The target is an archaeal cytidylate kinase.

Target sequence: MIVTVSGPHGSGKSTYAARLAGSLGLRHVSAGLMFRKLADERKVSLEKFQELAAADPNFDRLVDERTMAEAERGDIVVDGQLAGWVLKEISDLRVLLTAPLVVRLERIAARDHISLEEARRQTLHREGVQAERYRKHYGFSIDDWSIYQLILDTSFGSIEDTAEILHAAALTAKNAKIGNTPGKNPEVQPIPADTIHR

Starting binder: MSEEEKKEADRIAKIMRKILEKVQKAKNLEELIKLGIELSKYMDEFKEKFGEYYPGIDLDDWAEMIVDKAYRLLQ

Co-folded model of the target and the binder:
Amino acid sequence: MIVTVSGPHGSGKSTYAARLAGSLGLRHVSAGLMFRKLADERKVSLEKFQELAAADPNFDRLVDERTMAEAERGDIVVDGQLAGWVLKEISDLRVLLTAPLVVRLERIAARDHISLEEARRQTLHREGVQAERYRKHYGFSIDDWSIYQLILDTSFGSIEDTAEILHAAALTAKNAKIGNTPGKNPEVQPIPADTIHR
Amino acid sequence: MSEEEKKEADRIAKIMRKILEKVQKAKNLEELIKLGIELSKYMDEFKEKFGEYYPGIDLDDWAEMIVDKAYRLLQ
């Protein structure tokens, strides 16, 4: 089973991805830290790798290729903003976590020990930079939610409530894969044209 | 988790947050790269001692902040 968990900064994606992997007995991989593994393997300084990755879409593709290779082994939850798009063709469930902007900023401010005003400035700037980079290097909008089968606000319930919803969604996708064509929803038969009176 | 482990995690996290503050203020790629190397050493130590997923810490996002800043400086 292959699950992706994406979301904007402060949505909780790593927290919930780790919980889901634990509850299902799956591996958990962060696409964000794959960067450092690639720098080590290529025996380049982190300095050089970051410079190349920022300027050259081929280095973004190296991270994506390593993430794809890990995911092809199956039984994995991958967290990352791009994970759903990178793994679109092989993942069984693609989840987007959301939260209201103010909630995300409060979480980031608490995490980073900065003021809410500083969290807002940094977060909005970073999200703008990332949106531009993703469009330029991958040709898609981060606002395109069309690939996600579950979009879940993380602010309305407890951490435990949200984790239970994710677990149920993952079991649903697993059961659909076992009993049916992968990624297939129950189909509604088209209404024959001769039975529809316009 | 022991009181000693919590104190050590907080100590390392405080160091990493100070480095991240400097990252946000970095004015050129040379400065940013030096800060990224320093942060990476503390992130490796933290991950080895406490794992990748620790409450109130997000090592993935902190690593991404370096890349996002580098992209901006190269524009």

All structures and outcomes here come from computed models and comparisons between them, and none is measured.

In round 1, if K14E/I37K is tested, it should come out ahead of the starting binder. Binder K14, on helix 1, has no steady partner, whereas E14 hydrogen-bonds to target H113. On helix 2, I37 only grazes target E47, and K37 makes no lasting contact. The new hydrogen bond is a plausible source of the gain, but neither edit is tried alone. Both are carried forward into the parent sequence, the best design so far.

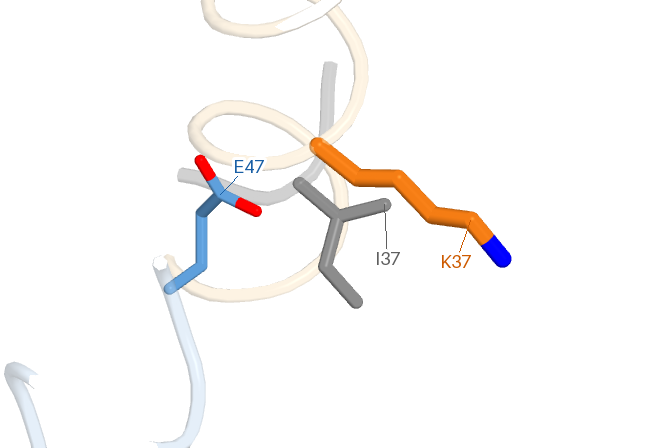
I37K beside target E47, with the old side chain in gray, the new one in orange and target residues in blue. Each close-up shows one of several predicted models, with close polar atoms joined by dashes; a bond that most other predictions lack is treated as absent in the text.

Round 2 is V67S, and the predicted binding call is weakened relative to the parent sequence. V67, on helix 3, has no steady target contact at this stage, while S67 hydrogen-bonds to target Q50. The contacts do not explain the decline, and valine stays.

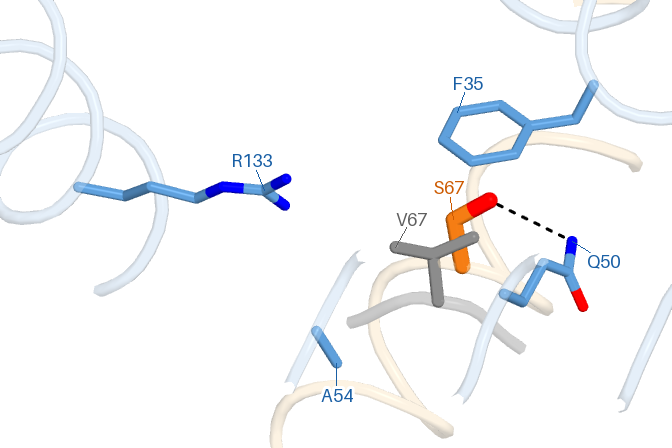
V67S with target F35, Q50, A54 and R133.

Round 3 tries R17S/D68Q, which seems to hurt predicted binding badly. Binder R17 hydrogen-bonds to the backbone of target R111 and lies against D112 and H113. Binder D68 forms salt bridges with target R126 and R133 and a hydrogen bond with Q130. The variant cannot be placed reliably on the target. Serine lacks arginine's reach and glutamine lacks aspartate's charge, so either edit could be responsible.

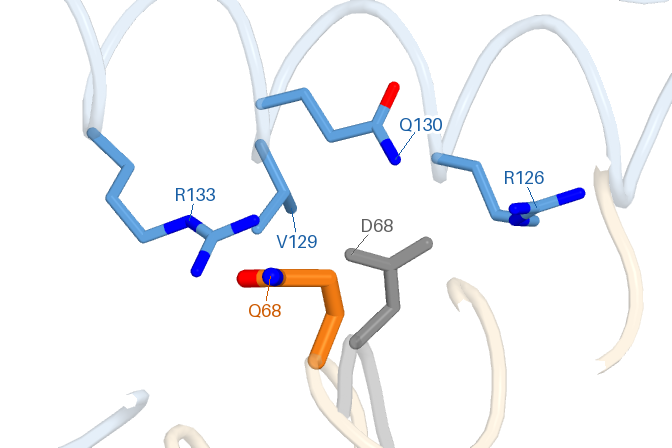
D68Q laid onto the parent sequence's pose, with target R126, V129, Q130 and R133.

In round 4, the binder with I33A is a stronger predicted hit than the parent sequence. Both side chains at this helix 2 position only brush target E47 and E51, but binder K37 now settles against target E47. Removing bulk may let the helix sit more comfortably beside these glutamates. I33A is kept.

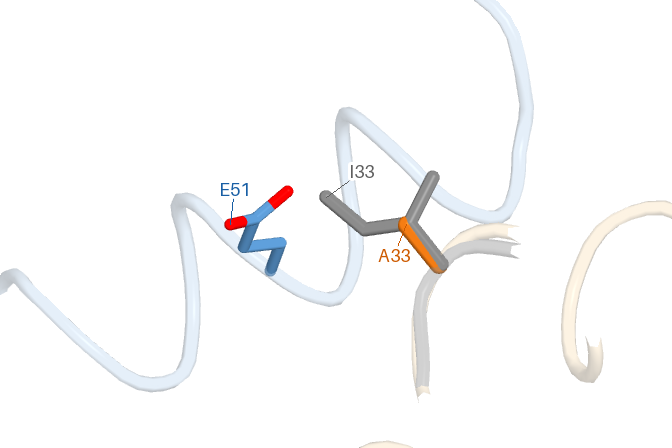
I33A beside target E51.

In round 5, if D58E/D61A is tested, it should fall far behind the parent sequence. In the loop before helix 3, E58 preserves the packing and salt bridge that D58 makes with target R111. On helix 3, D61 pairs with target R111 and R126 and hydrogen-bonds to H9, whereas A61 hardly reaches the arginines. Elsewhere, binder E52 gains contact with target L33, and binder R72 loses its hydrogen bond to target H125. The missing carboxylate at 61 is the likelier cause, though it is not isolated.

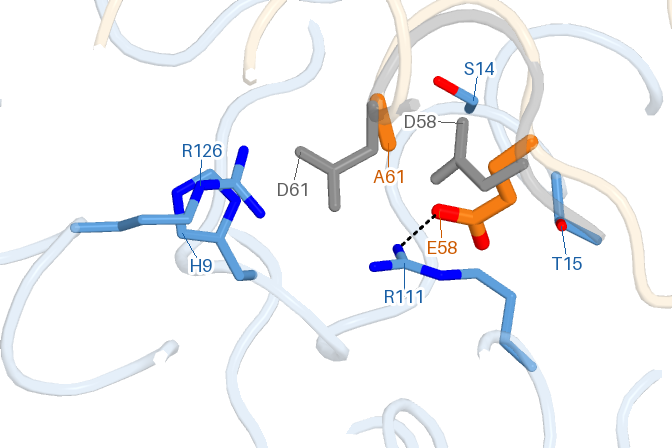
D58E/D61A with target H9, S14, T15, R111 and R126.

For round 6, the edit is D44Y/D61V, and the call is much weaker predicted binding. D44, on helix 2, forms a salt bridge with target R36, and binder D61 engages target H9, R111 and R126. Neither tyrosine nor valine can offer a negative charge in return for those arginines. That may be why the variant finds no dependable placement, but the two effects cannot be separated.

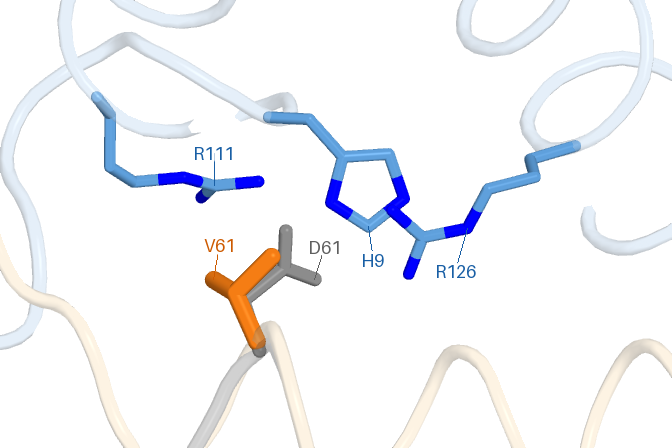
D61V laid onto the parent sequence's pose, with target H9, R111 and R126.

Round 7 brings D60N/D61H, which appears very harmful to modelled binding. On helix 3, D60 hydrogen-bonds to target S30 but sits near the like charge of target D79. Asparagine could in principle ease that repulsion, while histidine at 61 gives up the charge that pairs with target R111 and R126. The modelled complex is too uncertain to show what either new residue does.

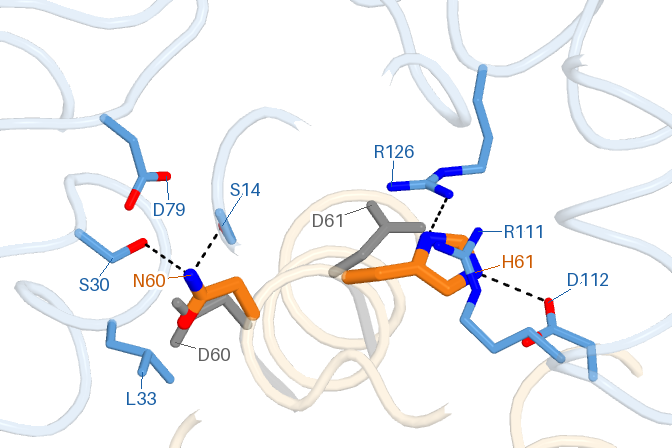
D60N/D61H with target residues including S30, D79, R111 and R126.

In round 8, the binder with R17F/D60I is predicted to be a far weaker hit than the parent sequence. These hydrophobic side chains cannot reproduce the hydrogen bonds from binder R17 to the target R111 backbone or from binder D60 to target S30. No convincing bound arrangement emerges, which suggests that at least one of the two sites needs its polar group.

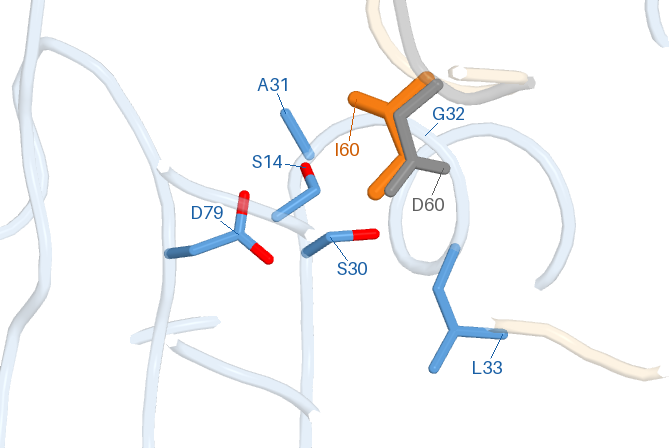
D60I laid onto the parent sequence's pose, with target residues including S30, G32 and D79.

In round 9, a test of S40T/D61Q should put it well behind the parent sequence. S40, on helix 2, only skims target R36, L46 and E47, while binder D61 holds target R111 and R126 through salt bridges. The variant's position on the target is unresolved. Glutamine can hydrogen-bond but is neutral, so lost charge is a reasonable reading. It also fits the alanine, valine and histidine variants at 61, although each comes with a second edit.

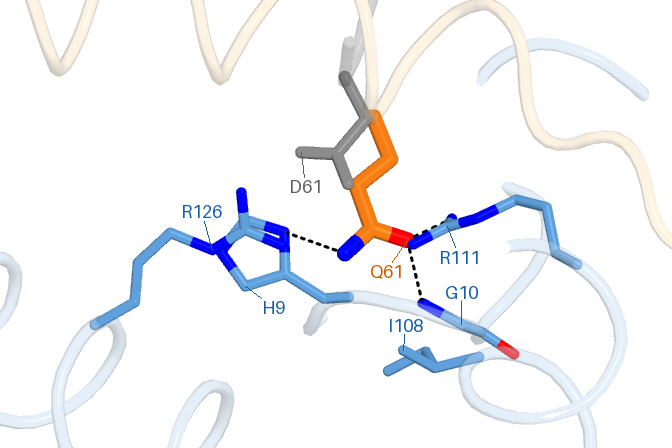
D61Q with target H9, G10, I108, R111 and R126.

Round 10 is D60E, and the predicted binding call is essentially unchanged. The longer side chain trades the hydrogen bond to target S30 for one to the G32 backbone, rests against both residues and reaches target K13 for a salt bridge. It remains close to the negative charge of target D79. Elsewhere, binder K47 is no longer near the like charge of target R36, but binder K37 and V67 lose their packing against target E47 and Q50, respectively. Gains and losses may cancel, and D60 stays.

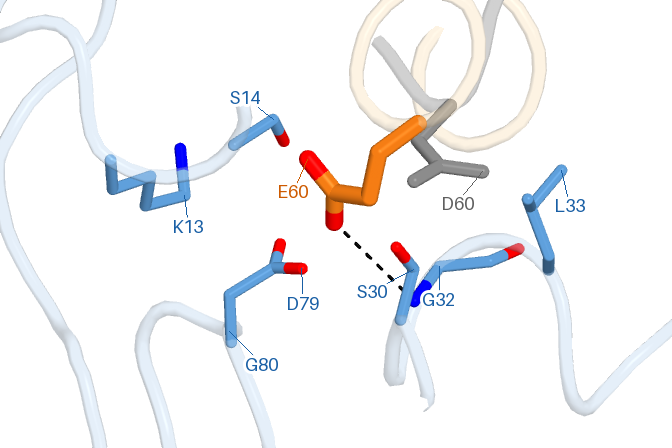
D60E with target residues including K13, S30, G32 and D79.

Round 11 tries G56Y, which seems to set predicted binding back sharply. The loop glycine makes only glancing contact with target R111. Tyrosine lies against target G12, R107 and I159 and hydrogen-bonds to Y16 and R107, and through its backbone to T15. Binder D58 also picks up target K13 and S14, but binder Y53 loses its packing against target A18 and its hydrogen bond to H28. Fitting a large ring in place of glycine may rearrange the loop at a cost the new contacts do not repay.

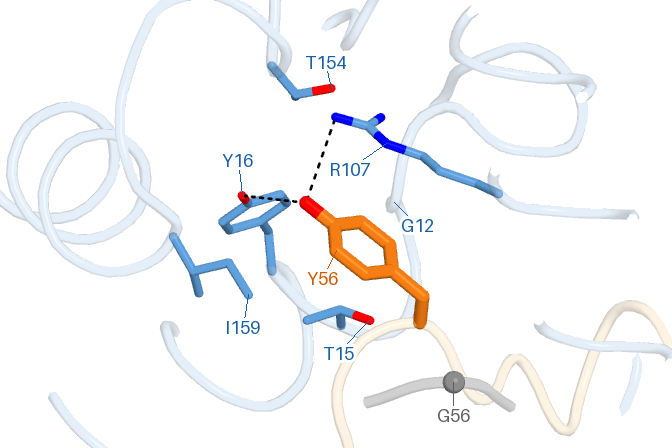
G56Y with the earlier binder laid onto the new pose, among target residues including G12, T15, Y16, R107 and I159.

In round 12, the binder with D58L is expected to be a much weaker hit than the parent sequence. Loop residue D58 both rests against target R111 and forms a salt bridge with it, and with leucine there the binder has no trustworthy placement. This single edit suggests that a side chain able only to pack is not enough beside that arginine.

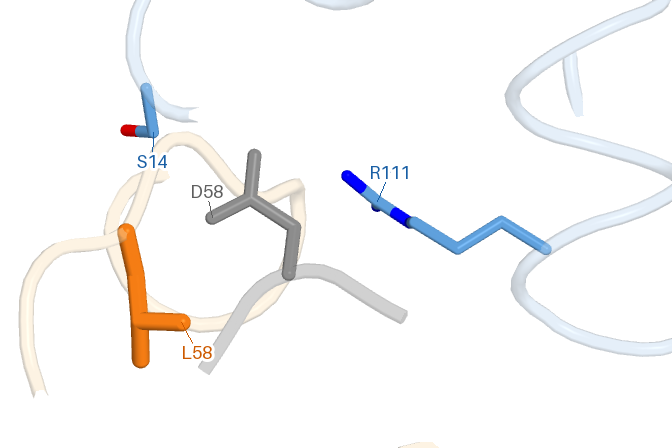
D58L laid onto the parent sequence's pose, with target S14 and R111.

In round 13, if E21R/R72D is tested, it should outperform the parent sequence. On helix 1, E21 has no stable partner, while the longer R21 hydrogen-bonds to the backbone of target H113. On helix 3, D72 keeps the hydrogen bond that R72 makes to target H125, and its packing moves from H125 to V129. Binder D60 gains contact with target G32, and binder Y53 loses contact with target A18. The added backbone bond may help, as may an acid near the target's arginine-rich helix. The edits go forward together.

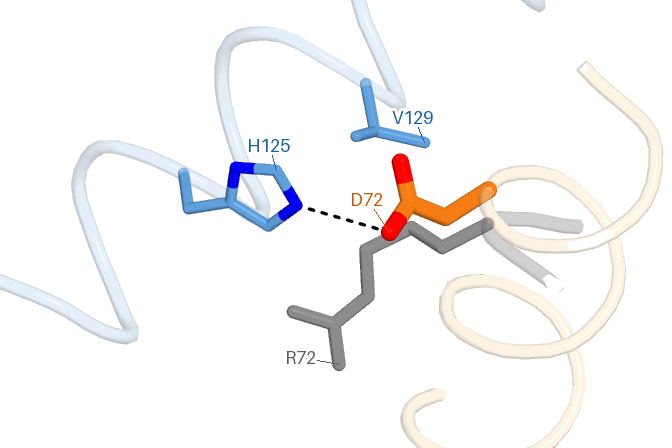
R72D with target H125 and V129.

Round 14 returns to V67S, and the call is about the same predicted binding as the new parent sequence. V67 now sits against target Q50, whereas S67 only grazes target Q50 and R133. Binder E64 gains a salt bridge with target R126, which may offset the lost packing. The same edit is unfavorable in round 2, so its effect appears to depend on the surrounding sequence. It is not kept.

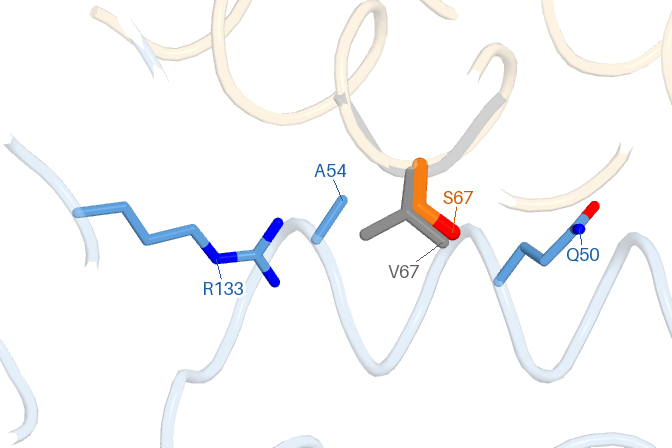
V67S with target Q50, A54 and R133.

Round 15 tries I57V/V67S, which seems to matter little for predicted binding. Isoleucine and valine at loop position 57 both make only marginal contact with target R111, and S67 again gives up the packing against target Q50. Binder E64 pairs with target R126 and binder Y53 regains target A18, but binder D68 loses its salt bridge to target R133. The exchange looks roughly even, and the parent sequence stands.

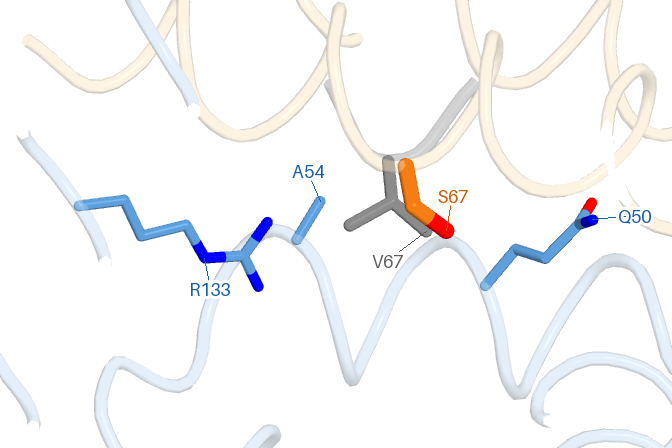
V67S in the I57V/V67S variant, with target Q50, A54 and R133.

The best design overall is the round 13 binder, K14E/E21R/I33A/I37K/R72D. It is predicted to bind far better than the starting binder, and its interface is modelled with confidence.

Final binder: MSEEEKKEADRIAEIMRKILRKVQKAKNLEELAKLGKELSKYMDEFKEKFGEYYPGIDLDDWAEMIVDKAYDLLQ

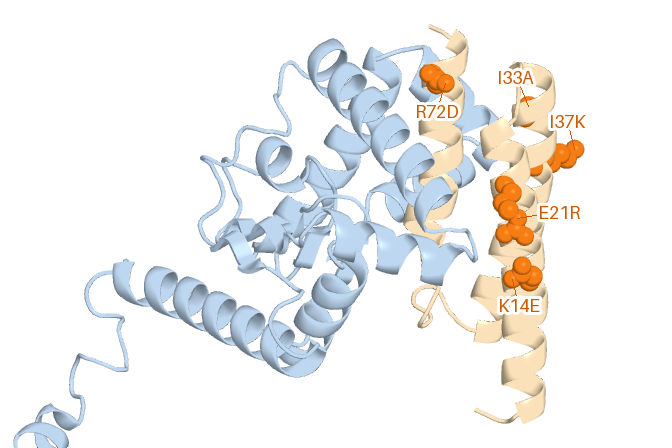
The whole final complex, with the target in pale blue, the binder in pale orange and the side chains that differ from the start as orange spheres.

For this target, the predictions favor an acidic loop and helix 3 facing a cluster of arginines. Binder D58 pairs with target R111, binder D61 with target R111 and R126, and binder D68 with target R126 and R133. The evidence is most direct at 58, since 61 and 68 change only alongside other edits. Binder position 60 accepts either aspartate or glutamate.

Around that core, the favored design has long polar side chains on helix 1, where E14, R17 and R21 hydrogen-bond to target H113 or the R111 backbone. It has a small residue at 33, lysine at 37 against target E47, and aspartate at 72 bonded to target H125. Binder Y53 rests on target H28, and binder Y71 and L74 supply hydrophobic packing around target A54, though these three are never varied. Valine is the safer choice at 67, where serine at best draws level.

The predictions argue against neutralizing the central aspartates or replacing binder G56 with a bulky ring, and more tentatively against giving up binder R17. Extra contacts at an edited site are not enough, so each edit is best judged by what happens across the whole modelled interface.